Side-chain replacements in a minibinder against a response regulator

The target was a response regulator from Hyphomicrobiales.

Target sequence: MAVFVIEDDEAVRDALVILLSQFGHQVSGYPDAESFLTDVLPGEDDVVLIDLGLPGLPGNQLLRWLNALAAPPRVVVISGQSQSAILDAMRDFSAVPVLRKPLTVGSLSAVL

Starting binder sequence: NPPPGEKPSKKELLEAYQEALERLRREGVLEGATEEDLEELDRLVRALLPNMSQFKNKEDARELFFEYVEEFMENQ

Backbone model:
């Protein structure tokens, strides 16, 4: 199992990569969906953490791309947006866990 | 889930992208695009194509390319 972090904020992305690596996961961080999608894609046993507020391809559309894969990975959405903005962005994705920022060790552990 | 033999080829993915562009041109979505915008879009899509053979089927790929181009134009 590898963990992929798609987060445009370098400080948040670097912190997540460090934290998840310290828990023993293989972790890769990406600043946007396009850099992620042009690299080695995750398999069905992998986990992708997606920030909703990505530049370029939005996080909820990235989720659609991942669901179109023949063997989709598990996805967790992370967001610092308001609850109403999260609900709007995620209207079509009822089965996807959403973690609100600020993230904690406990909340990350619970979804992995 | 579609059968494995229905996964899109690179040729089918390129055709899906070209079909999406033609549709968007007919709908007037591309009227504000510069040549530089269209060249950048083409580079991005062609960089994505090698991994797109992992899609379930060509219909999903066509829909995703249509939406991607639409989003790209809205952000220009």
């Amino acid at each position: 199992m590898a963990v992929f972090v798609i987060e445009d904020d370098e400080a948040v992305r670097d912190a997540l990569v460090i934290l998840l690596s310290q828990f023993g996961h293989q972790v890769s961080g990406y600043p946007d969906a396009e850099s992620f999608l042009t690299d080695v894609l995750p398999g069905e046993d992998d986990v992708v953490l997606i920030d909703l507020g990505l530049p370029g391809l939005p996080g909820n559309q990235l989720l659609r791309w991942l669901n179109a894969l023949a063997a989709p990975p598990r996805v967790v959405v992370i967001s610092g947006q308001s609850q109403s903005a999260i609900l709007d962005a995620m209207r079509d994705f009822s089965a996807v866990p959403v973690l609100r920022k600020p993230l904690t060790v406990g909340s990350l552990s619970a979804v992995l | 889930n579609p059968p494995p033999g229905e996964k899109p080829s690179k040729k089918e993915l390129l055709e899906a992208y070209q079909e999406a562009l033609e549709r968007l041109r007919r709908e007037g979505v591309l009227e504000g695009a510069t040549e530089e915008d269209l060249e950048e879009l083409d580079r991005l899509v062609r960089a994505l194509l090698p991994n797109m053979s992992q899609f379930k089927n060509k219909e999903d790929a066509r829909e995703l390319f249509f939406e991607y181009v639409e989003e790209f134009m809205e952000n220009q």

All structures and binding changes were computed rather than measured, and reflect how a predictive model judged each variant's interface.

The first variant, Q54->M in the binder's second helix, was predicted to weaken binding greatly. Q54 had rested against target L41 and shared a backbone hydrogen bond with target A70. With methionine, the binder could not be placed reliably on the target, so the starting design remained the running best.

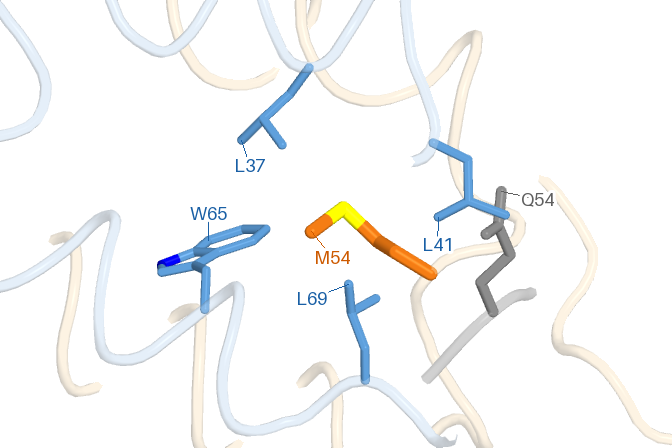
Binder Q54->M is shown near target L37, L41, W65 and L69, with the old side chain gray, the new one orange and the target's residues blue. Dashes in these pictures mark polar contacts in a single prediction; a bond that most other predictions lack is treated as absent in the text.

With F55->Y, in the adjoining binder loop, computed binding went down sharply. F55 had lain on a nonpolar patch formed by target W65, A68 and L69, and the variant had no dependable pose. Tyrosine adds only a hydroxyl, which may have been costly to bury there.

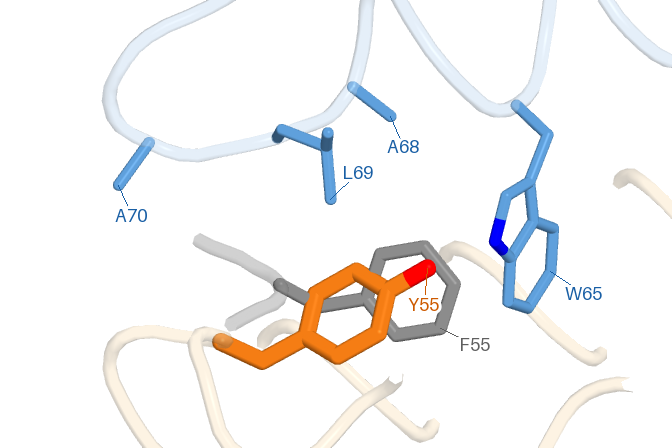
Binder F55->Y is shown with target W65, A68, L69 and A70.

The binder replacement Q54->W was strongly disfavored by the calculation. Glutamine's contacts with target L41 and A70 gave way to an uncertain placement. Since methionine had fared similarly, the position may suit a polar amide better than a hydrophobic group.

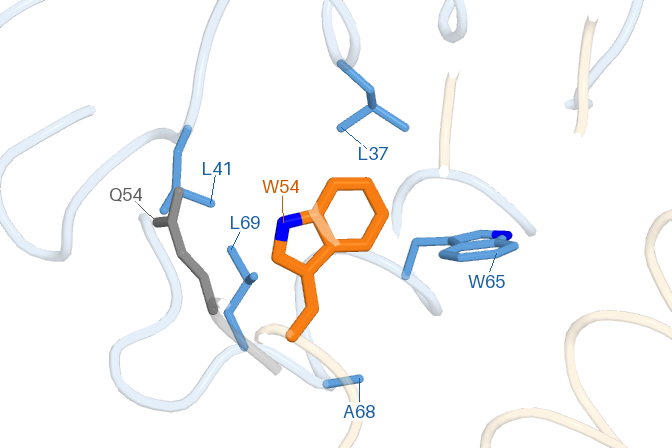
Binder Q54->W appears beside target L37, L41, W65, A68 and L69.

M52->F, in the binder's second helix, was expected to hurt binding badly. Methionine had packed against target W65, whereas phenylalanine left the docking unresolved. A flexible chain can probably adapt to the tryptophan more easily than a rigid ring can.

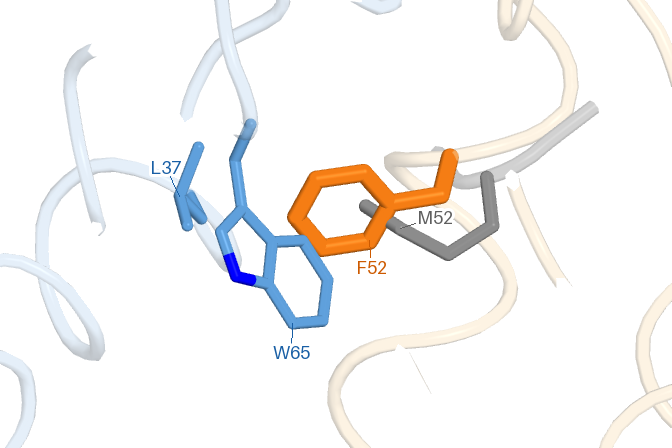
Binder M52->F is drawn with target L37 and W65.

E71->I, in the binder's third helix, was predicted to strengthen binding. Glutamate had touched target P58, and isoleucine kept that contact while also reaching target Q61. A branched hydrocarbon plausibly suited the nonpolar proline ring better than a charged side chain did. This variant became the running best.

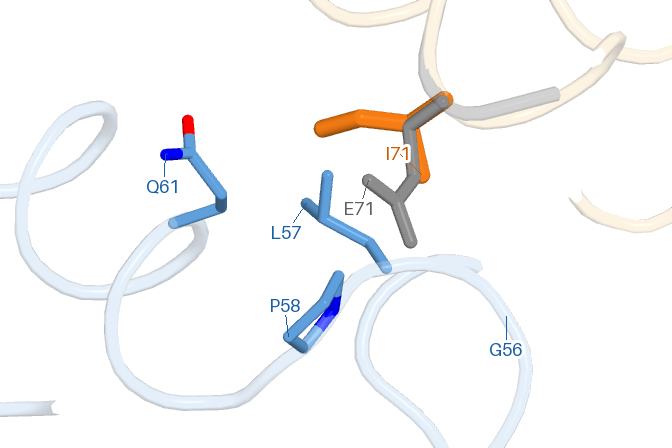
Binder E71->I is shown with target G56, L57, P58 and Q61.

On that background, L48->R in the binder's second helix sent computed binding far down. Leucine had nestled against target L37 and T38, and no trustworthy pose emerged with arginine. A long, charged side chain was probably a poor match for this close nonpolar packing, and L48 stayed.

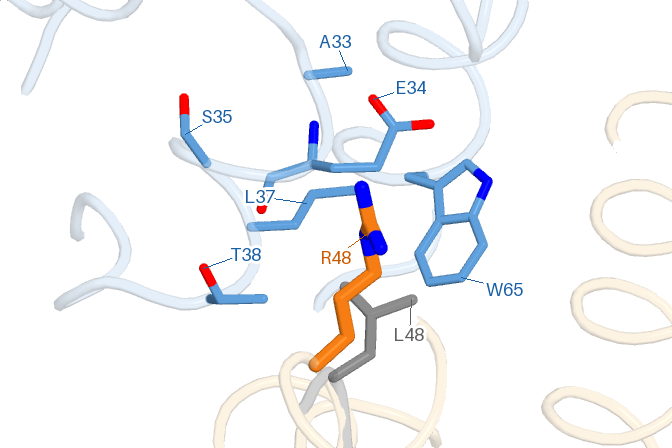
Binder L48->R is laid onto the earlier design's pose, near target A33, E34, S35, L37, T38 and W65.

Q54->M, now made in the binder carrying I71, was heavily disfavored by the calculation. Here Q54 had shown only its backbone hydrogen bond to target A70, yet methionine again left the binder's position uncertain. Methionine has the same backbone groups, so that contact alone did not explain the loss.

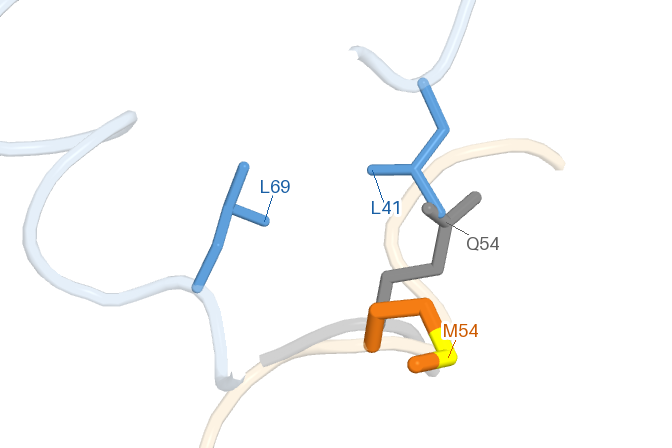
Binder Q54->M appears with target L41 and L69.

L44->R, in the binder's second helix, was expected to help binding. Leucine had only grazed target E34, while arginine formed a salt bridge with it. The longer, positive side chain apparently made use of an acidic neighbor that leucine could not pair with. R44 joined I71 in the running best.

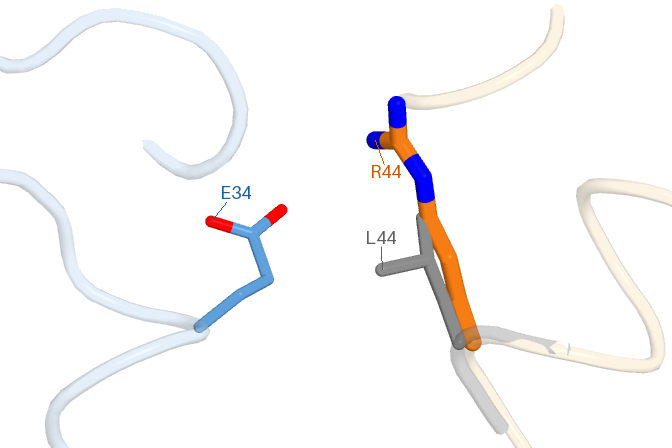
Binder L44->R is shown beside target E34.

The binder loop replacement K56->I was predicted to weaken binding severely. Lysine had hydrogen-bonded to the backbone of target N67, paired its own backbone with that of target A68, and lain against target A68 and L69. The isoleucine variant had no reliable pose and was set aside. Its side chain cannot donate a hydrogen bond, and branching near the backbone may also have distorted the loop.

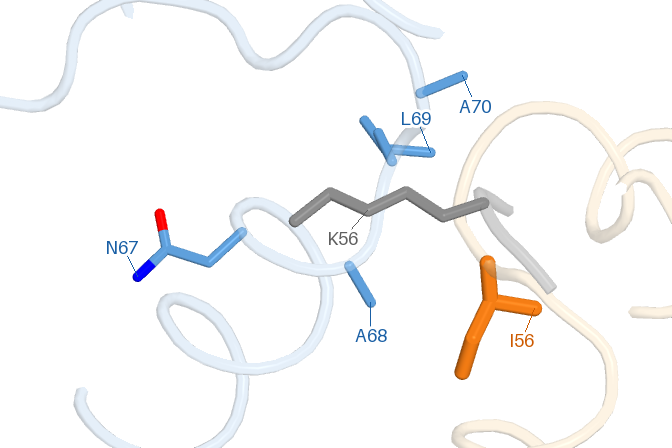
Binder K56->I is laid onto the earlier design's pose, beside target N67, A68, L69 and A70.

With F65->L, in the binder's third helix, computed binding went up. Neither residue made a lasting contact with the target, but nearby binder E63 gained a salt bridge to target R64. The smaller side chain may have let the helix settle differently, an indirect effect. L65 was carried forward in the running best.

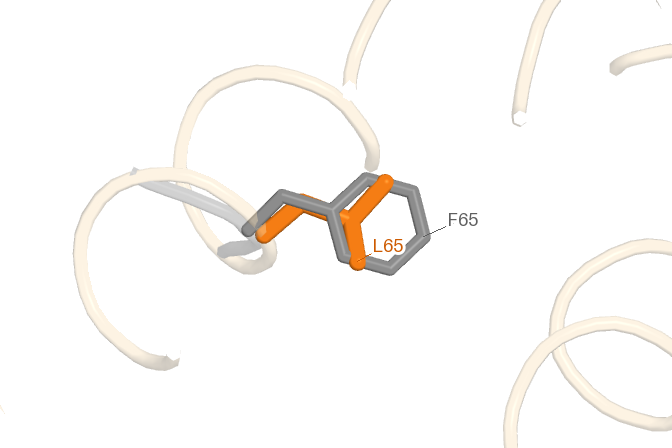
Binder F65->L is shown with no target residue close enough to draw.

N57->S, in the binder loop, left computed binding essentially unchanged. Neither asparagine nor serine engaged the target steadily, and although binder K56 stopped packing against target A68, this had no evident cost. The running best kept N57.

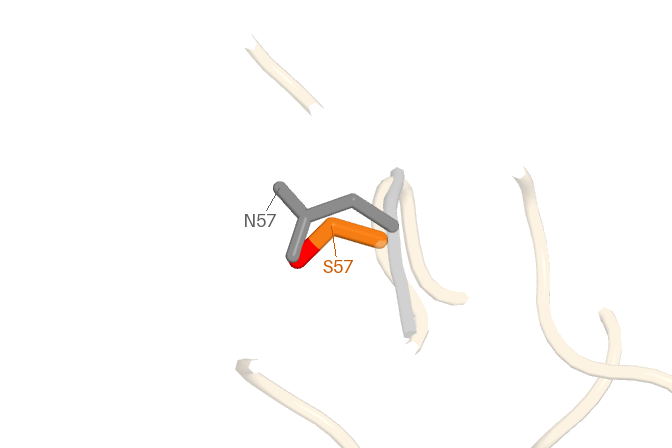
Binder N57->S appears alone, as no target residue is near enough to include.

L24->A, in the binder's first helix, was favored by the calculation. The position had no persistent target contact before or after, so the contacts offered no explanation. A change in how the binder's own helices packed was one possibility. A24 entered the running best alongside R44, L65 and I71.

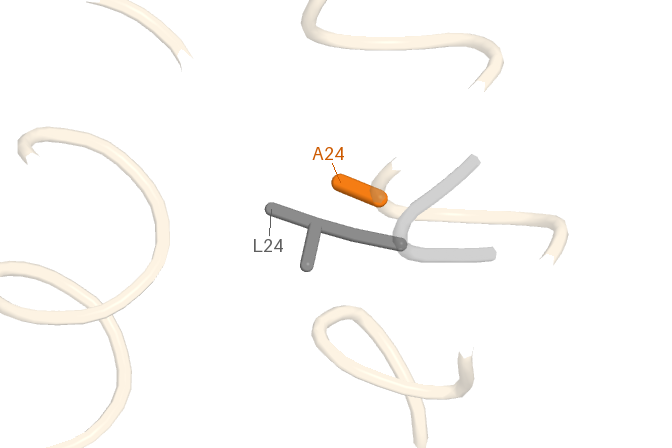
Binder L24->A is shown without target residues, none being within drawing range.

K7->R, in a loop near the binder's N terminus, made no appreciable difference to predicted binding. Lysine and arginine both leaned on target A70, as might be expected of similarly long, positive side chains. The replacement was not retained.

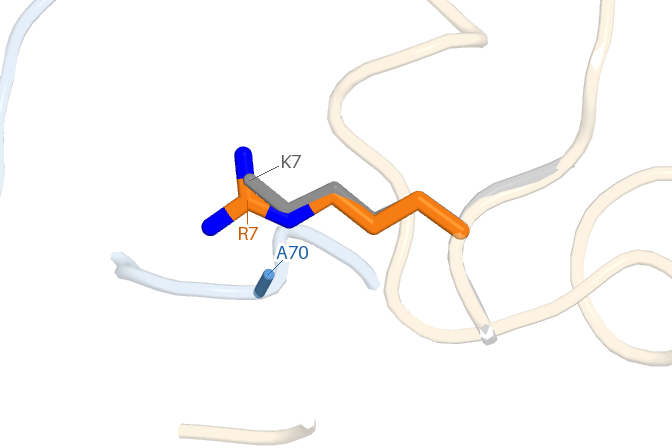
Binder K7->R is drawn next to target A70.

The binder replacement L48->Y was expected to hurt binding greatly. In the running best, leucine had fitted against target L37, T38 and W65. With tyrosine the binder docked differently, and the ring met target L41, W65, A68 and L69. Together with the arginine result, this suggested that the original site had little tolerance for a larger, more polar side chain.

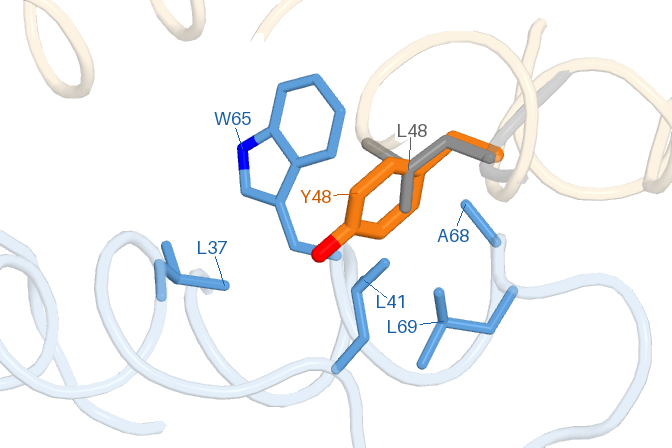
Binder L48->Y is shown with the old binder laid onto the new pose, near target L37, L41, W65, A68 and L69.

With F55->L in the binder, computed binding stayed about level. Leucine still covered target A68 and L69 but no longer reached target W65. Elsewhere, binder D60 came against target A68, binder L48 lost touch with target W65, and the salt bridge from binder E63 to target R64 disappeared. Since leucine was tolerated and tyrosine was not, nonpolar character seemed to matter more here than an aromatic ring. The running best kept F55.

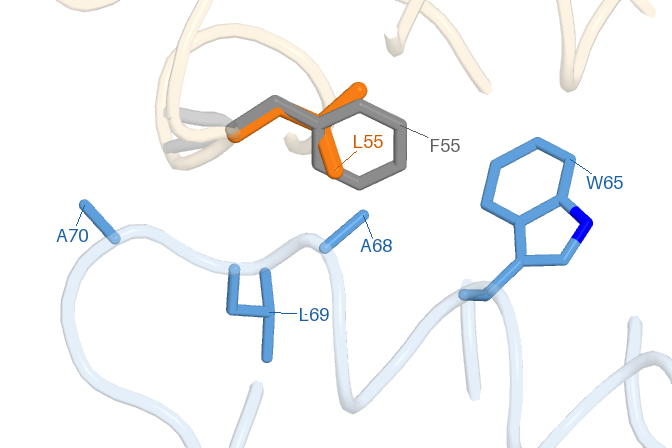
Binder F55->L appears with target W65, A68, L69 and A70.

M52->F, repeated in the updated binder, was predicted to weaken binding. This time phenylalanine packed on target W65 as methionine had, and binder Q54 regained contact with target L41, but binder E63 lost its salt bridge to target R64. That bridge had vanished without penalty in the previous variant, so a poorer fit of the rigid ring seemed the likelier cause. The drop was milder than in the starting design, and M52 stayed.

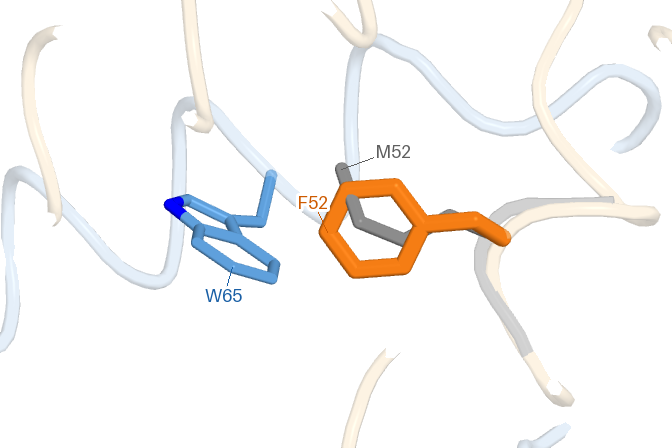
Binder M52->F is shown beside target W65.

L64->F, in the binder's third helix, drove computed binding steeply down. Leucine had sat against target R64 and W65, whereas phenylalanine touched target L57 and W65. Binder D60 gained contact with target A68, but binder L48 parted from target T38 and binder Y68 from target W65. The bulkier ring may have displaced its neighbors around the tryptophan, and it was not kept.

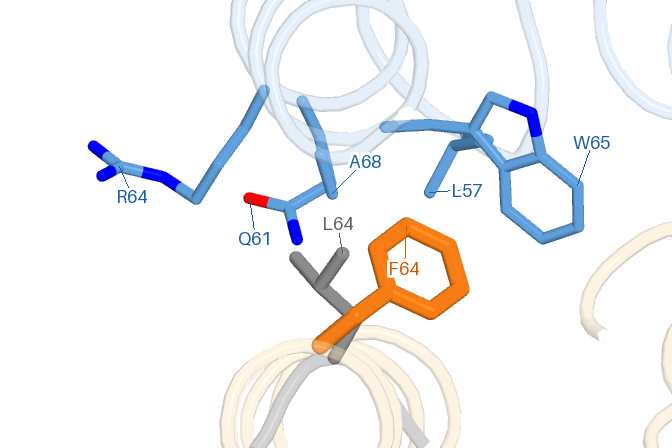
Binder L64->F is drawn with target L57, Q61, R64, W65 and A68.

Y68->F, in the same binder helix, was neither favored nor disfavored by the calculation. Phenylalanine preserved tyrosine's packing against target E34 and W65 and added target L57. Meanwhile binder D60 met target A68, and binder I71 lost contact with target P58. The hydroxyl appeared dispensable, but the running best retained Y68.

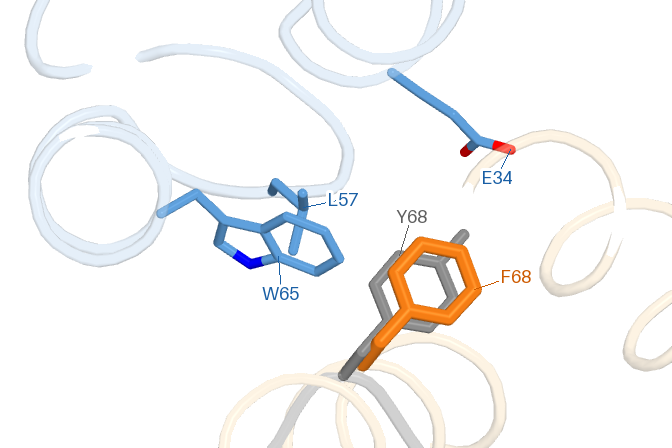
Binder Y68->F is shown with target E34, L57 and W65.

The best design overall was L24->A/L44->R/F65->L/E71->I. It was predicted to bind far better than the starting design, and its interface was modelled with confidence.

Final binder sequence: NPPPGEKPSKKELLEAYQEALERARREGVLEGATEEDLEELDRRVRALLPNMSQFKNKEDARELLFEYVEIFMENQ

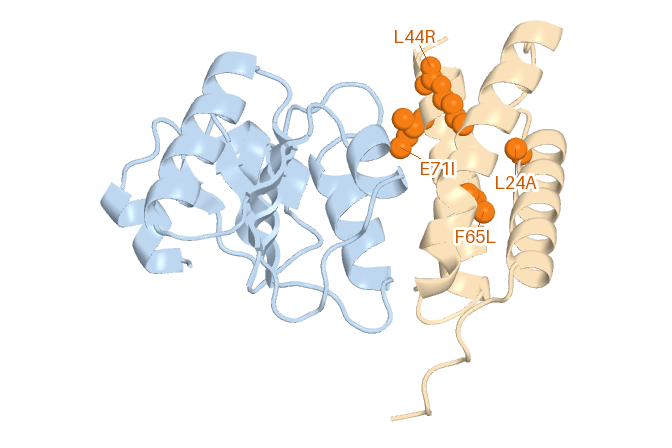
The whole final complex is shown with the target pale blue, the binder pale orange and the side chains that differ from the start as orange spheres.

Taken together, the predictions favored a closely fitted, largely nonpolar surface around target W65, supplied by binder L48, M52, F55, L64 and Y68. They preferred leucine at binder positions 48 and 64 and methionine at 52, while accepting phenylalanine or leucine at 55 and tyrosine or phenylalanine at 68. Around this center, the favored design hydrogen-bonded to the target backbone, through binder N51 to target L37 and D39, binder Q54 to target A70, and binder K56 to target N67 and A68. Binder E63 and E67 offered acidic partners to target R64, although these, like binder N51, were never varied.

The calculation also favored isoleucine at binder position 71, beside target P58 and Q61, and arginine at binder position 44, near target E34, though that salt bridge was not among the final model's contacts. Smaller side chains were preferred at binder positions 24 and 65, which made no steady contact with the target. The changes to avoid in the binder, according to the predictions, were charge or extra bulk at 48, a phenyl ring at 52 or 64, a ring hydroxyl at 55, and hydrophobic replacements for Q54 or K56.